Q: The target is a bacterial MarR-type helix-turn-helix protein.

Its sequence: MKLEDLITRFSSTTKNQRKAIFSTLFIAGNKLQTLFDNHIPEVSLKQFMLLSVIRQSKEPLTFTQLGNLLGCSRQNIKKIADVLAKKGFINIKQSPNDTRAMCICPTEKANDYFQKDFSEHQAELEYLFEVYTDEEIEMLFVLLSKLYAGIENLEKKIDSGKRRLKSNESNRNL

The starting 70-residue minibinder: MKRRFRRLFRRFLRFLARRLRRNNDRRTRRFARQALGAWLIAFTFAGFDPNDPDDEEIYREFRDFSRRYL

Predicted starting complex, target first:
């Protein structure tokens, strides 16, 4: 059964549409990550995302700042950054503003990658969006961008539940 | 193409600004930073170059928002 057929079957109510959107974001994200990792030889999708943020920010960033921007732990950032440093895409230095923190700068290899190698792959990305009109792309972009407010709301609700569950787990684990 | 992208980015910044004016707590700022992180990646896909003076406007808008609200 094709994805379009599944969407048609489940689009009869707003509740079904919300479930389908949630599942589609996860499945589509996994398929895009697999496609990227299998097609792009220089970096994985996760490495590309970190490297993009480092280059585009125009200033050296710490692991903590990068974690805040990417929504993941400082430990996870360090793991990815160590690989990028080994590949010669970044330098990891002591932060000028906090001697206990490390910060990350792009190298000339990173700049060359985005100017030369990635531009070929950027053109390939356009095939993904050929199924949409320009107006559909704009609408999709705005609506997906609003999802960050939805995630914030969900996190607030989960944090209230975690405080209650954390108390119960502490009693059980001891 | 870049002009339309910048217009969308400004619309998104106005959305974030409305949220942060109503509630500028630590959690709300954290989600704003995460959303802006995704936009930095989107700049790469849209072909923005931080070293190209023709692209400077979008980086100025990003920086000015961050200084004002974050």
């Amino acid at each position: 059964m094709k994805l379009e057929d599944l969407i048609t079957r489940f689009s009869s109510t707003t509740k079904n549409q919300r479930k389908a959107i949630f599942s589609t974001l996860f499945i589509a994200g996994n398929k895009l990550q697999t496609l990227f990792d299998n097609h792009i030889p220089e970096v994985s999708l996760k490495q590309f995302m970190l490297l993009s943020v480092i280059r585009q920010s125009k200033e050296p960033l710490t692991f903590t700042q990068l974690g805040n921007l990417l929504g993941c732990s400082r430990q996870n950032i360090k793991k990815i950054a160590d690989v990028l440093a080994k590949k010669g895409f970044i330098n990891i230095k002591q932060s000028p503003n906090d001697t206990r923190a490390m910060c990350i700068c792009p190298t000339e290899k990173a700049n060359d990658y985005f100017q030369k190698d990635f531009s070929e792959h950027q053109a390939e990305l356009e095939y993904l969006f050929e199924v949409y009109t320009d107006e559909e792309i704009e609408m999709l972009f705005v609506l997906l961008s609003k999802l960050y407010a939805g995630i914030e709301n969900l996190e607030k609700k989960i944090d209230s539940g975690k405080r209650r569950l954390k108390s119960n787990e502490s009693n059980r684990n001891l | 193409m870049k002009r339309r992208f910048r217009r969308l980015f400004r619309r998104f910044l106005r959305f974030l600004a409305r949220r942060l004016r109503r509630n500028n707590d630590r959690r709300t700022r954290r989600f704003a930073r995460q959303a802006l992180g995704a936009w930095l990646i989107a700049f790469t896909f849209a072909g923005f170059d931080p070293n190209d003076p023709d692209d400077e406007e979008i980086y100025r808008e990003f920086r000015d928002f961050s200084r004002r609200y974050l």

Where is the site?

A: It is mostly helical, with hydrophobic target residues such as F48, F118 and Y148 alongside polar stretches around Q56 and K156. All structures and outcomes here are computed, and none is confirmed by experiment.

Q: With T to S at position 44 and F to D at position 48, how does the binder compare with the start?

A: Binder T44 rests against target F48, F114 and F118, and both original residues hydrogen-bond to target Q56. Predicted binding is far worse. Both replacements make polar contacts with target R55 and Q56, but S44 leaves F114 and F118. Lost hydrophobic surface at either position could be responsible. The start remains the incumbent, the best design so far.

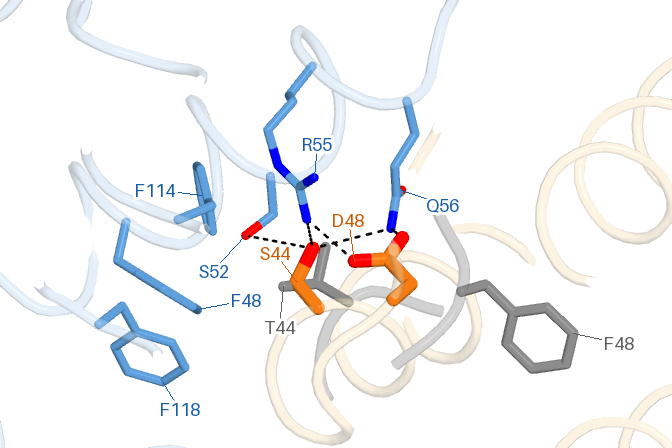
T to S at position 44 and F to D at position 48, with old side chains gray, new ones orange, and target residues including R55, Q56 and F118 blue. Here and below, any dashes link polar atoms that lie close in one sampled model; some don't hold up in repeat predictions, and the text doesn't count them.

Q: Do R to K at position 33 and A to G at position 38 help or hurt?

A: R33 contacts target N68, and A38 grazes target Y148. The pair is predicted to do neither. K33 keeps N68, while G38 loses a contact that probably matters little. The incumbent stays.

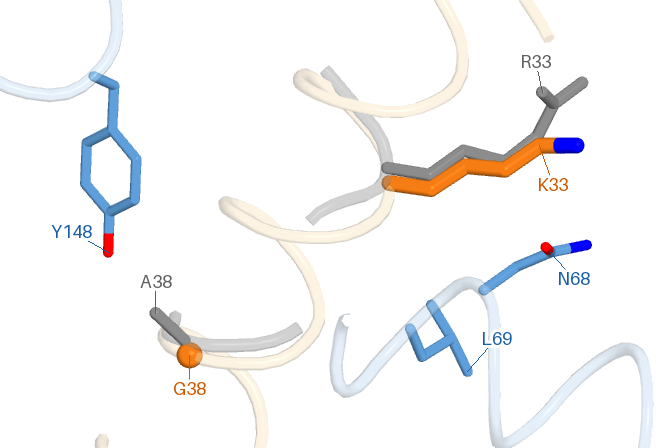
R to K at position 33 and A to G at position 38, near target N68 and Y148.

Q: Would binding suffer with R to V at position 11 and L to W at position 40?

A: R11 forms a salt bridge with target E138, and L40 lies against target V53 and Q56. Yes, predicted binding suffers. W40 adds target S57, but V11 has no steady partner. The lost bridge or tryptophan's bulk may be the cost.

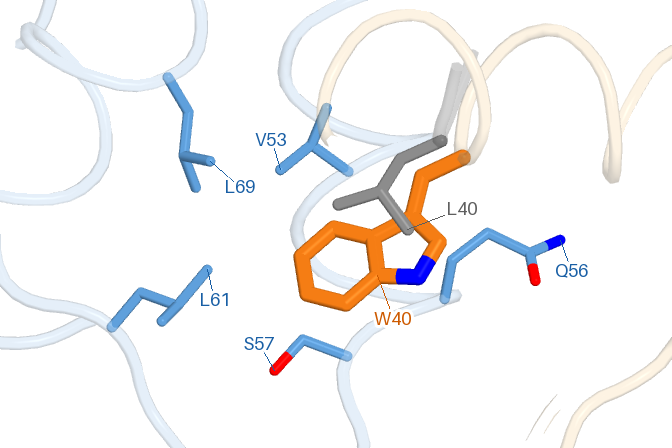
L to W at position 40, near target V53, Q56 and S57.

Q: How does the binder fare with R to Y at position 4 and W to Q at position 39?

A: R4 brushes target D134, and W39 leans on target F141. Modelled binding is comparable, so neither substitution is kept. Y4 hydrogen-bonds to the D134 backbone while Q39 nearly loses F141, possibly an even trade.

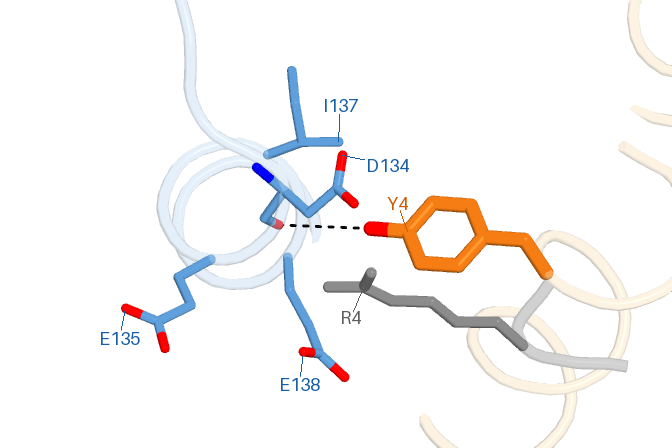
R to Y at position 4, near target D134.

Q: Does F to N at position 45 help or hurt?

A: F45 nestles among target F48, F118 and L125, its backbone bonding to target Q122. The substitution hurts predicted binding greatly. N45 retains Q122 and L125 but loses both aromatic partners, suggesting that a small polar amide suits this greasy patch poorly.

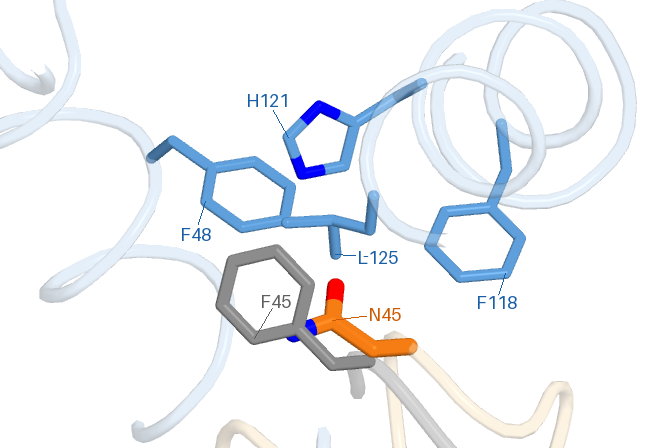
F to N at position 45, near target F48, F118 and L125.

Q: Would D to T at position 49 weaken binding?

A: In the binder's loop, D49 pairs with target R55 and hydrogen-bonds to target Q115. Yes, weaker binding is expected. T49 loses both bonds, and neighbouring P50 loses target K58. The negative charge probably anchors this loop.

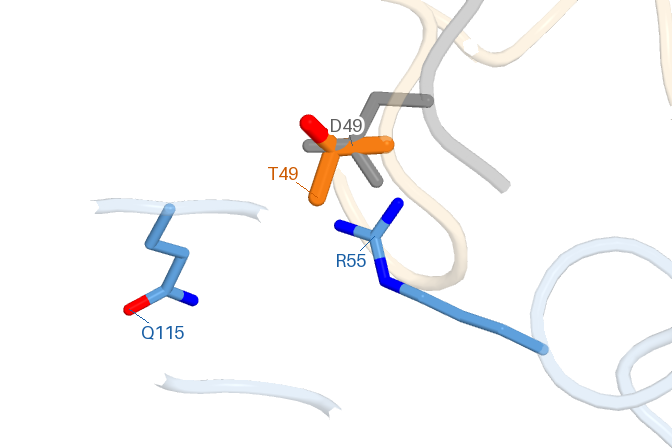
D to T at position 49, near target R55 and Q115.

Q: How does a trial combining A to G at position 35, F to S at position 43 and P to G at position 50 compare?

A: On the target, A35 touches Y148, F43 touches Q56, and P50 touches R55 and K58. The prediction is far worse. The binder cannot be placed reliably, so contacts offer no explanation. Added flexibility and lost packing are plausible causes.

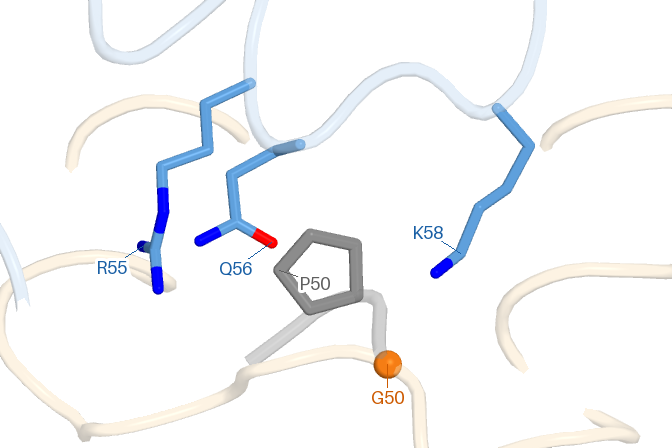
P to G at position 50, near target R55, Q56 and K58.

Q: Do R to Y at position 27 and Y to H at position 59 help or hurt?

A: R27 meets target K156 and bridges to D159, but sits near the target's positive R163. Y59 contacts target Q56 and K58. The pair helps predicted binding and joins the incumbent. Y27 lies along target E155, K156 and D159, hydrogen-bonding to the last, while H59 preserves the old contacts. Broader packing and less repulsion may explain it, though neither substitution is isolated.

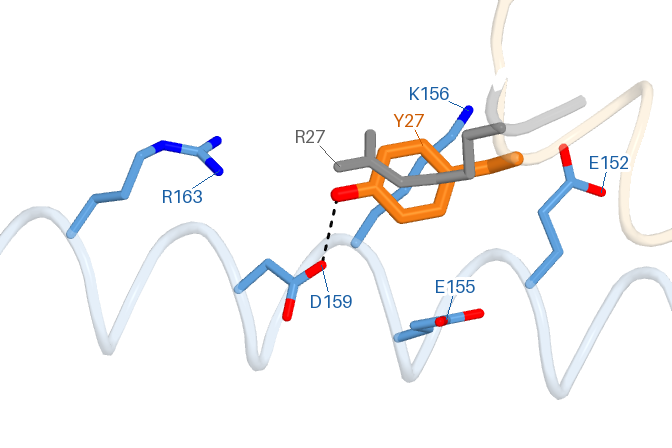
R to Y at position 27, near target E155, K156, D159 and R163.

Q: Would binding suffer from F to A at position 31, R to Y at position 33 and F to Y at position 62?

A: F31 now touches target Y148, A149 and E152, R33 touches target N68, and F62 has no steady partner. No, predicted binding improves, and all three carry forward. A31 keeps only Y148, while Y33 adds target L69 and Y62 reaches target S57. The tyrosines' packing may outweigh the lost ring, but the credit cannot be divided.

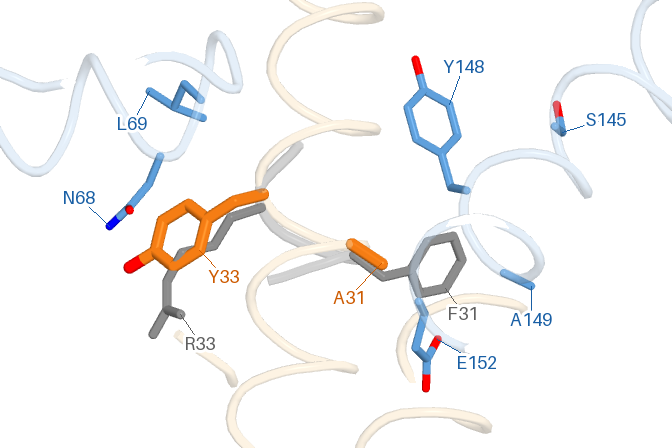
F to A at position 31 and R to Y at position 33, near target N68, L69 and Y148.

Q: After F to M at position 45, how does binding compare with the incumbent's?

A: F45 still sits against target F48, F118 and L125. Computed binding is comparable, and phenylalanine stays. M45 keeps only target F48, so contacts alone do not explain the tolerance. Unlike asparagine, methionine is hydrophobic, which may suffice.

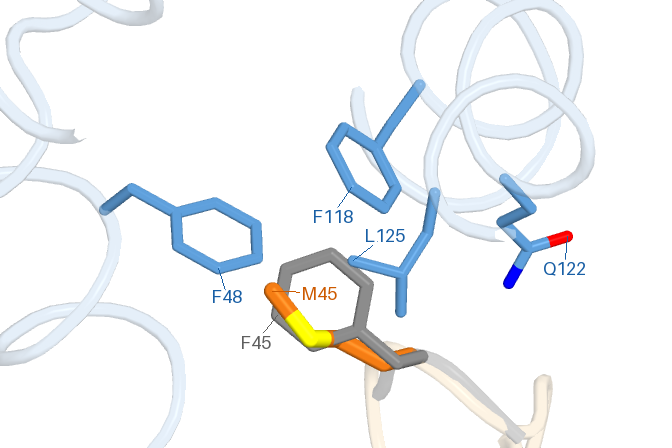
F to M at position 45, near target F48, F118 and L125.

Q: Do L to E at position 8, Y to E at position 33 and E to N at position 56 help or hurt?

A: On the target, L8 touches F141, Y33 touches N68 and L69, and E56 bridges to K58. Predicted binding holds level, and none is kept. E8 loses F141, E33 retains only N68, and N56 hydrogen-bonds to K58. The lost interactions appear dispensable.

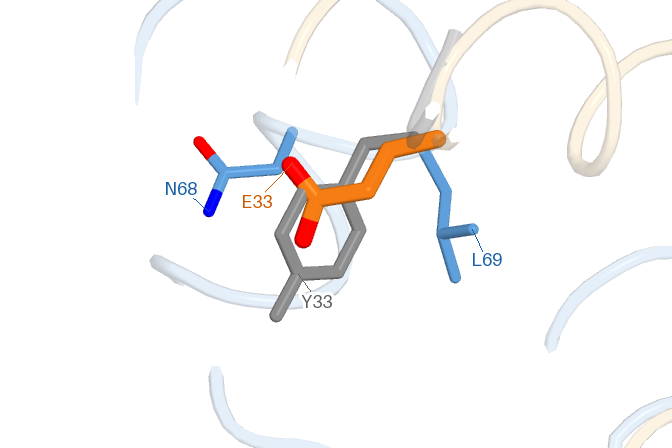
Y to E at position 33, near target N68 and L69.

Q: Would Q to L at position 34 cost any binding?

A: In the binder's second helix, Q34 adjoins target G71 and Y148. No, binding is predicted to improve, and L34 enters the incumbent. It contacts target Y148 and I151, nonpolar surfaces that probably suit leucine better than an amide.

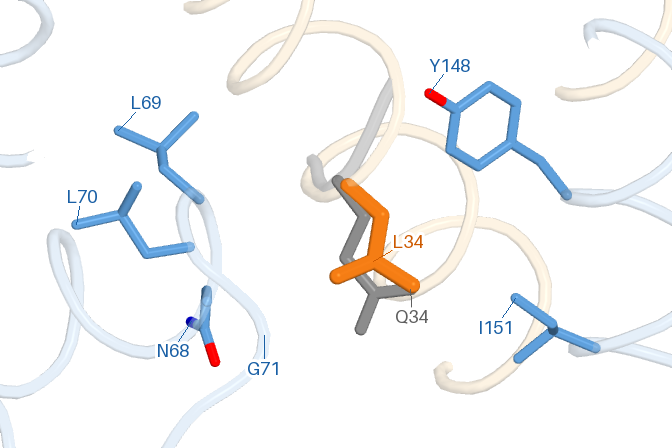
Q to L at position 34, near target G71, Y148 and I151.

Q: How does the binder compare after F to V at position 43 and E to D at position 56?

A: F43 rests on target Q56, and binder E56 pairs with target K58. Modelled binding is worse. Both contacts survive, but others go, including L34's with target I151. The shorter side chains may shift how the binder sits.

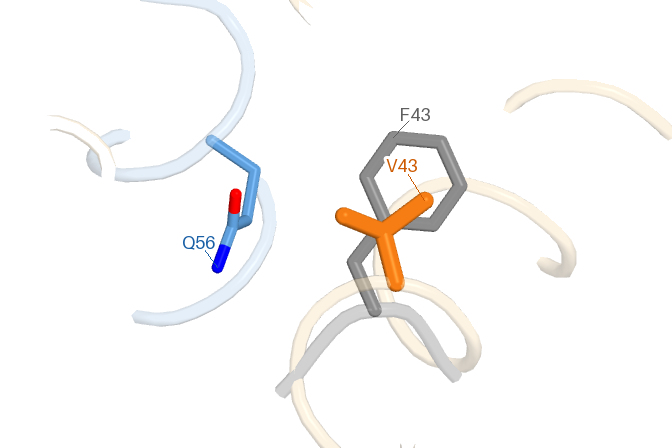
F to V at position 43, near target Q56.

Q: Does F to N at position 43, alone, help or hurt?

A: Again, F43's partner is target Q56. Predicted binding is badly hurt. N43 still touches Q56, while the binder loses contacts elsewhere with target F141, E152 and K156. The large ring may help seat the helix, consistent with the serine and valine trials.

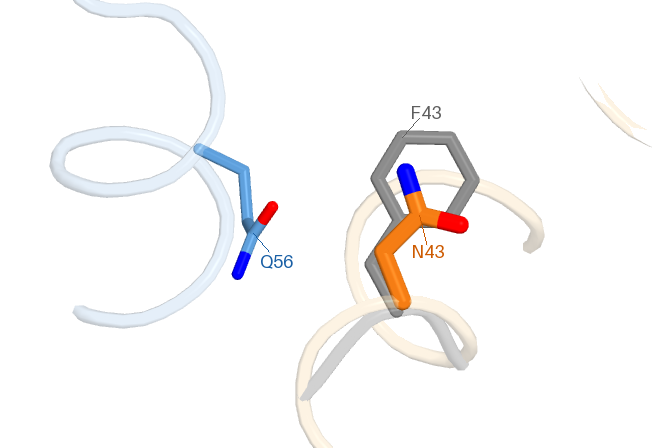
F to N at position 43, near target Q56.

Q: Would binding suffer with F to H at position 48?

A: Binder F48 hydrogen-bonds through its backbone to target Q56. Yes, it is expected to suffer. H48 keeps that bond, so the local contacts leave this unexplained. Phenylalanine might support the loop's shape better than histidine or aspartate.

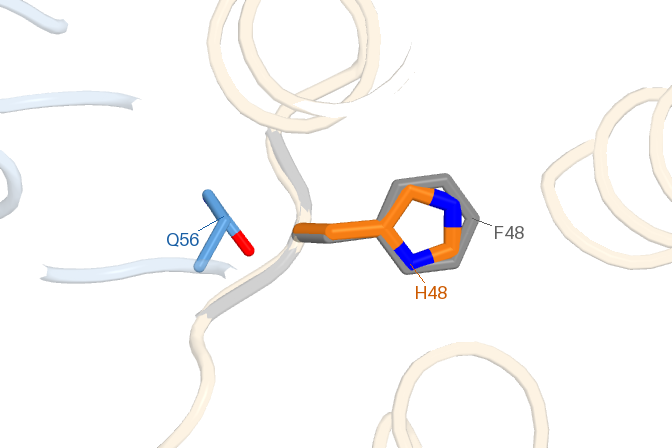
F to H at position 48, near target Q56.

Q: Where does E to Y at position 56 leave the binder?

A: E56, in the third helix, bridges to target K58. Predicted binding is about the same, so the incumbent stands. Y56 makes no lasting target contact, suggesting that the bridge contributes little.

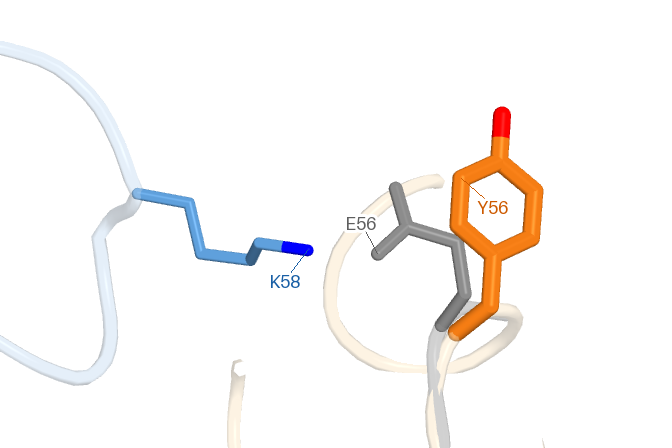
E to Y at position 56, near target K58.

Q: Do F to I at position 12 and D to E at position 25 help or hurt?

A: F12 skims target S145, and D25 pairs with target K156 near the target's negative E152. Predicted binding holds steady, and neither is adopted. I12 reaches target F141 and E25 keeps the bridge, so similar chemistry seems to serve equally well.

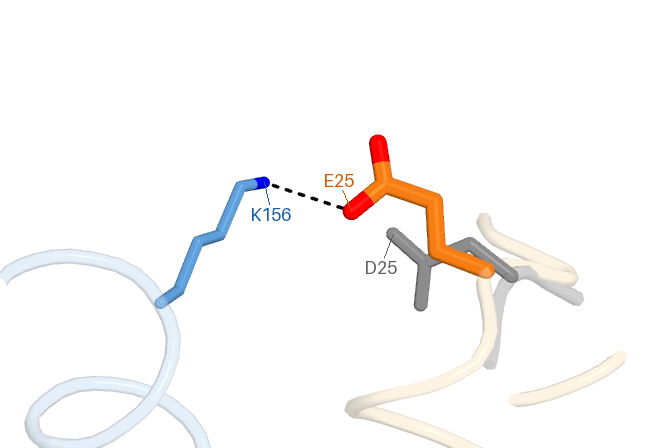
D to E at position 25, near target K156.

Q: Which design is best overall?

A: The incumbent carrying Y27, A31, Y33, L34, H59 and Y62, whose interface is confidently modelled and whose predicted binding is far better than the start's.

Its sequence: MKRRFRRLFRRFLRFLARRLRRNNDRYTRRAAYLALGAWLIAFTFAGFDPNDPDDEEIHREYRDFSRRYL

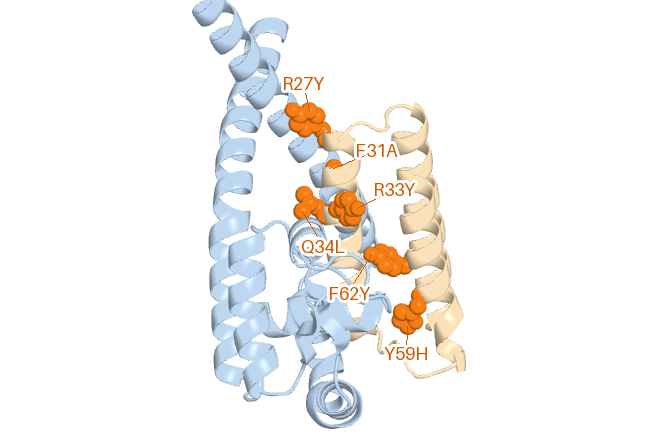
The final complex, with the target pale blue, the binder pale orange and side chains differing from the start as orange spheres.

Q: What does this target want from a binder?

A: The predictions favor an interface carried by the binder's second helix and following loop. That means phenylalanine or methionine at 45 beside T44 at the target's aromatic patch, phenylalanine at 43 and 48 near target Q56, aspartate at 49 facing target R55, and leucine at 34 against target Y148 and I151. Tyrosines at 27, 33 and 62 are favored only as parts of combined substitutions, and positions 33 and 56 tolerate variety.

They argue against small polar side chains at 43 or 45, polar replacements at 48, removing the charge at 49, and trimming several packing residues at once.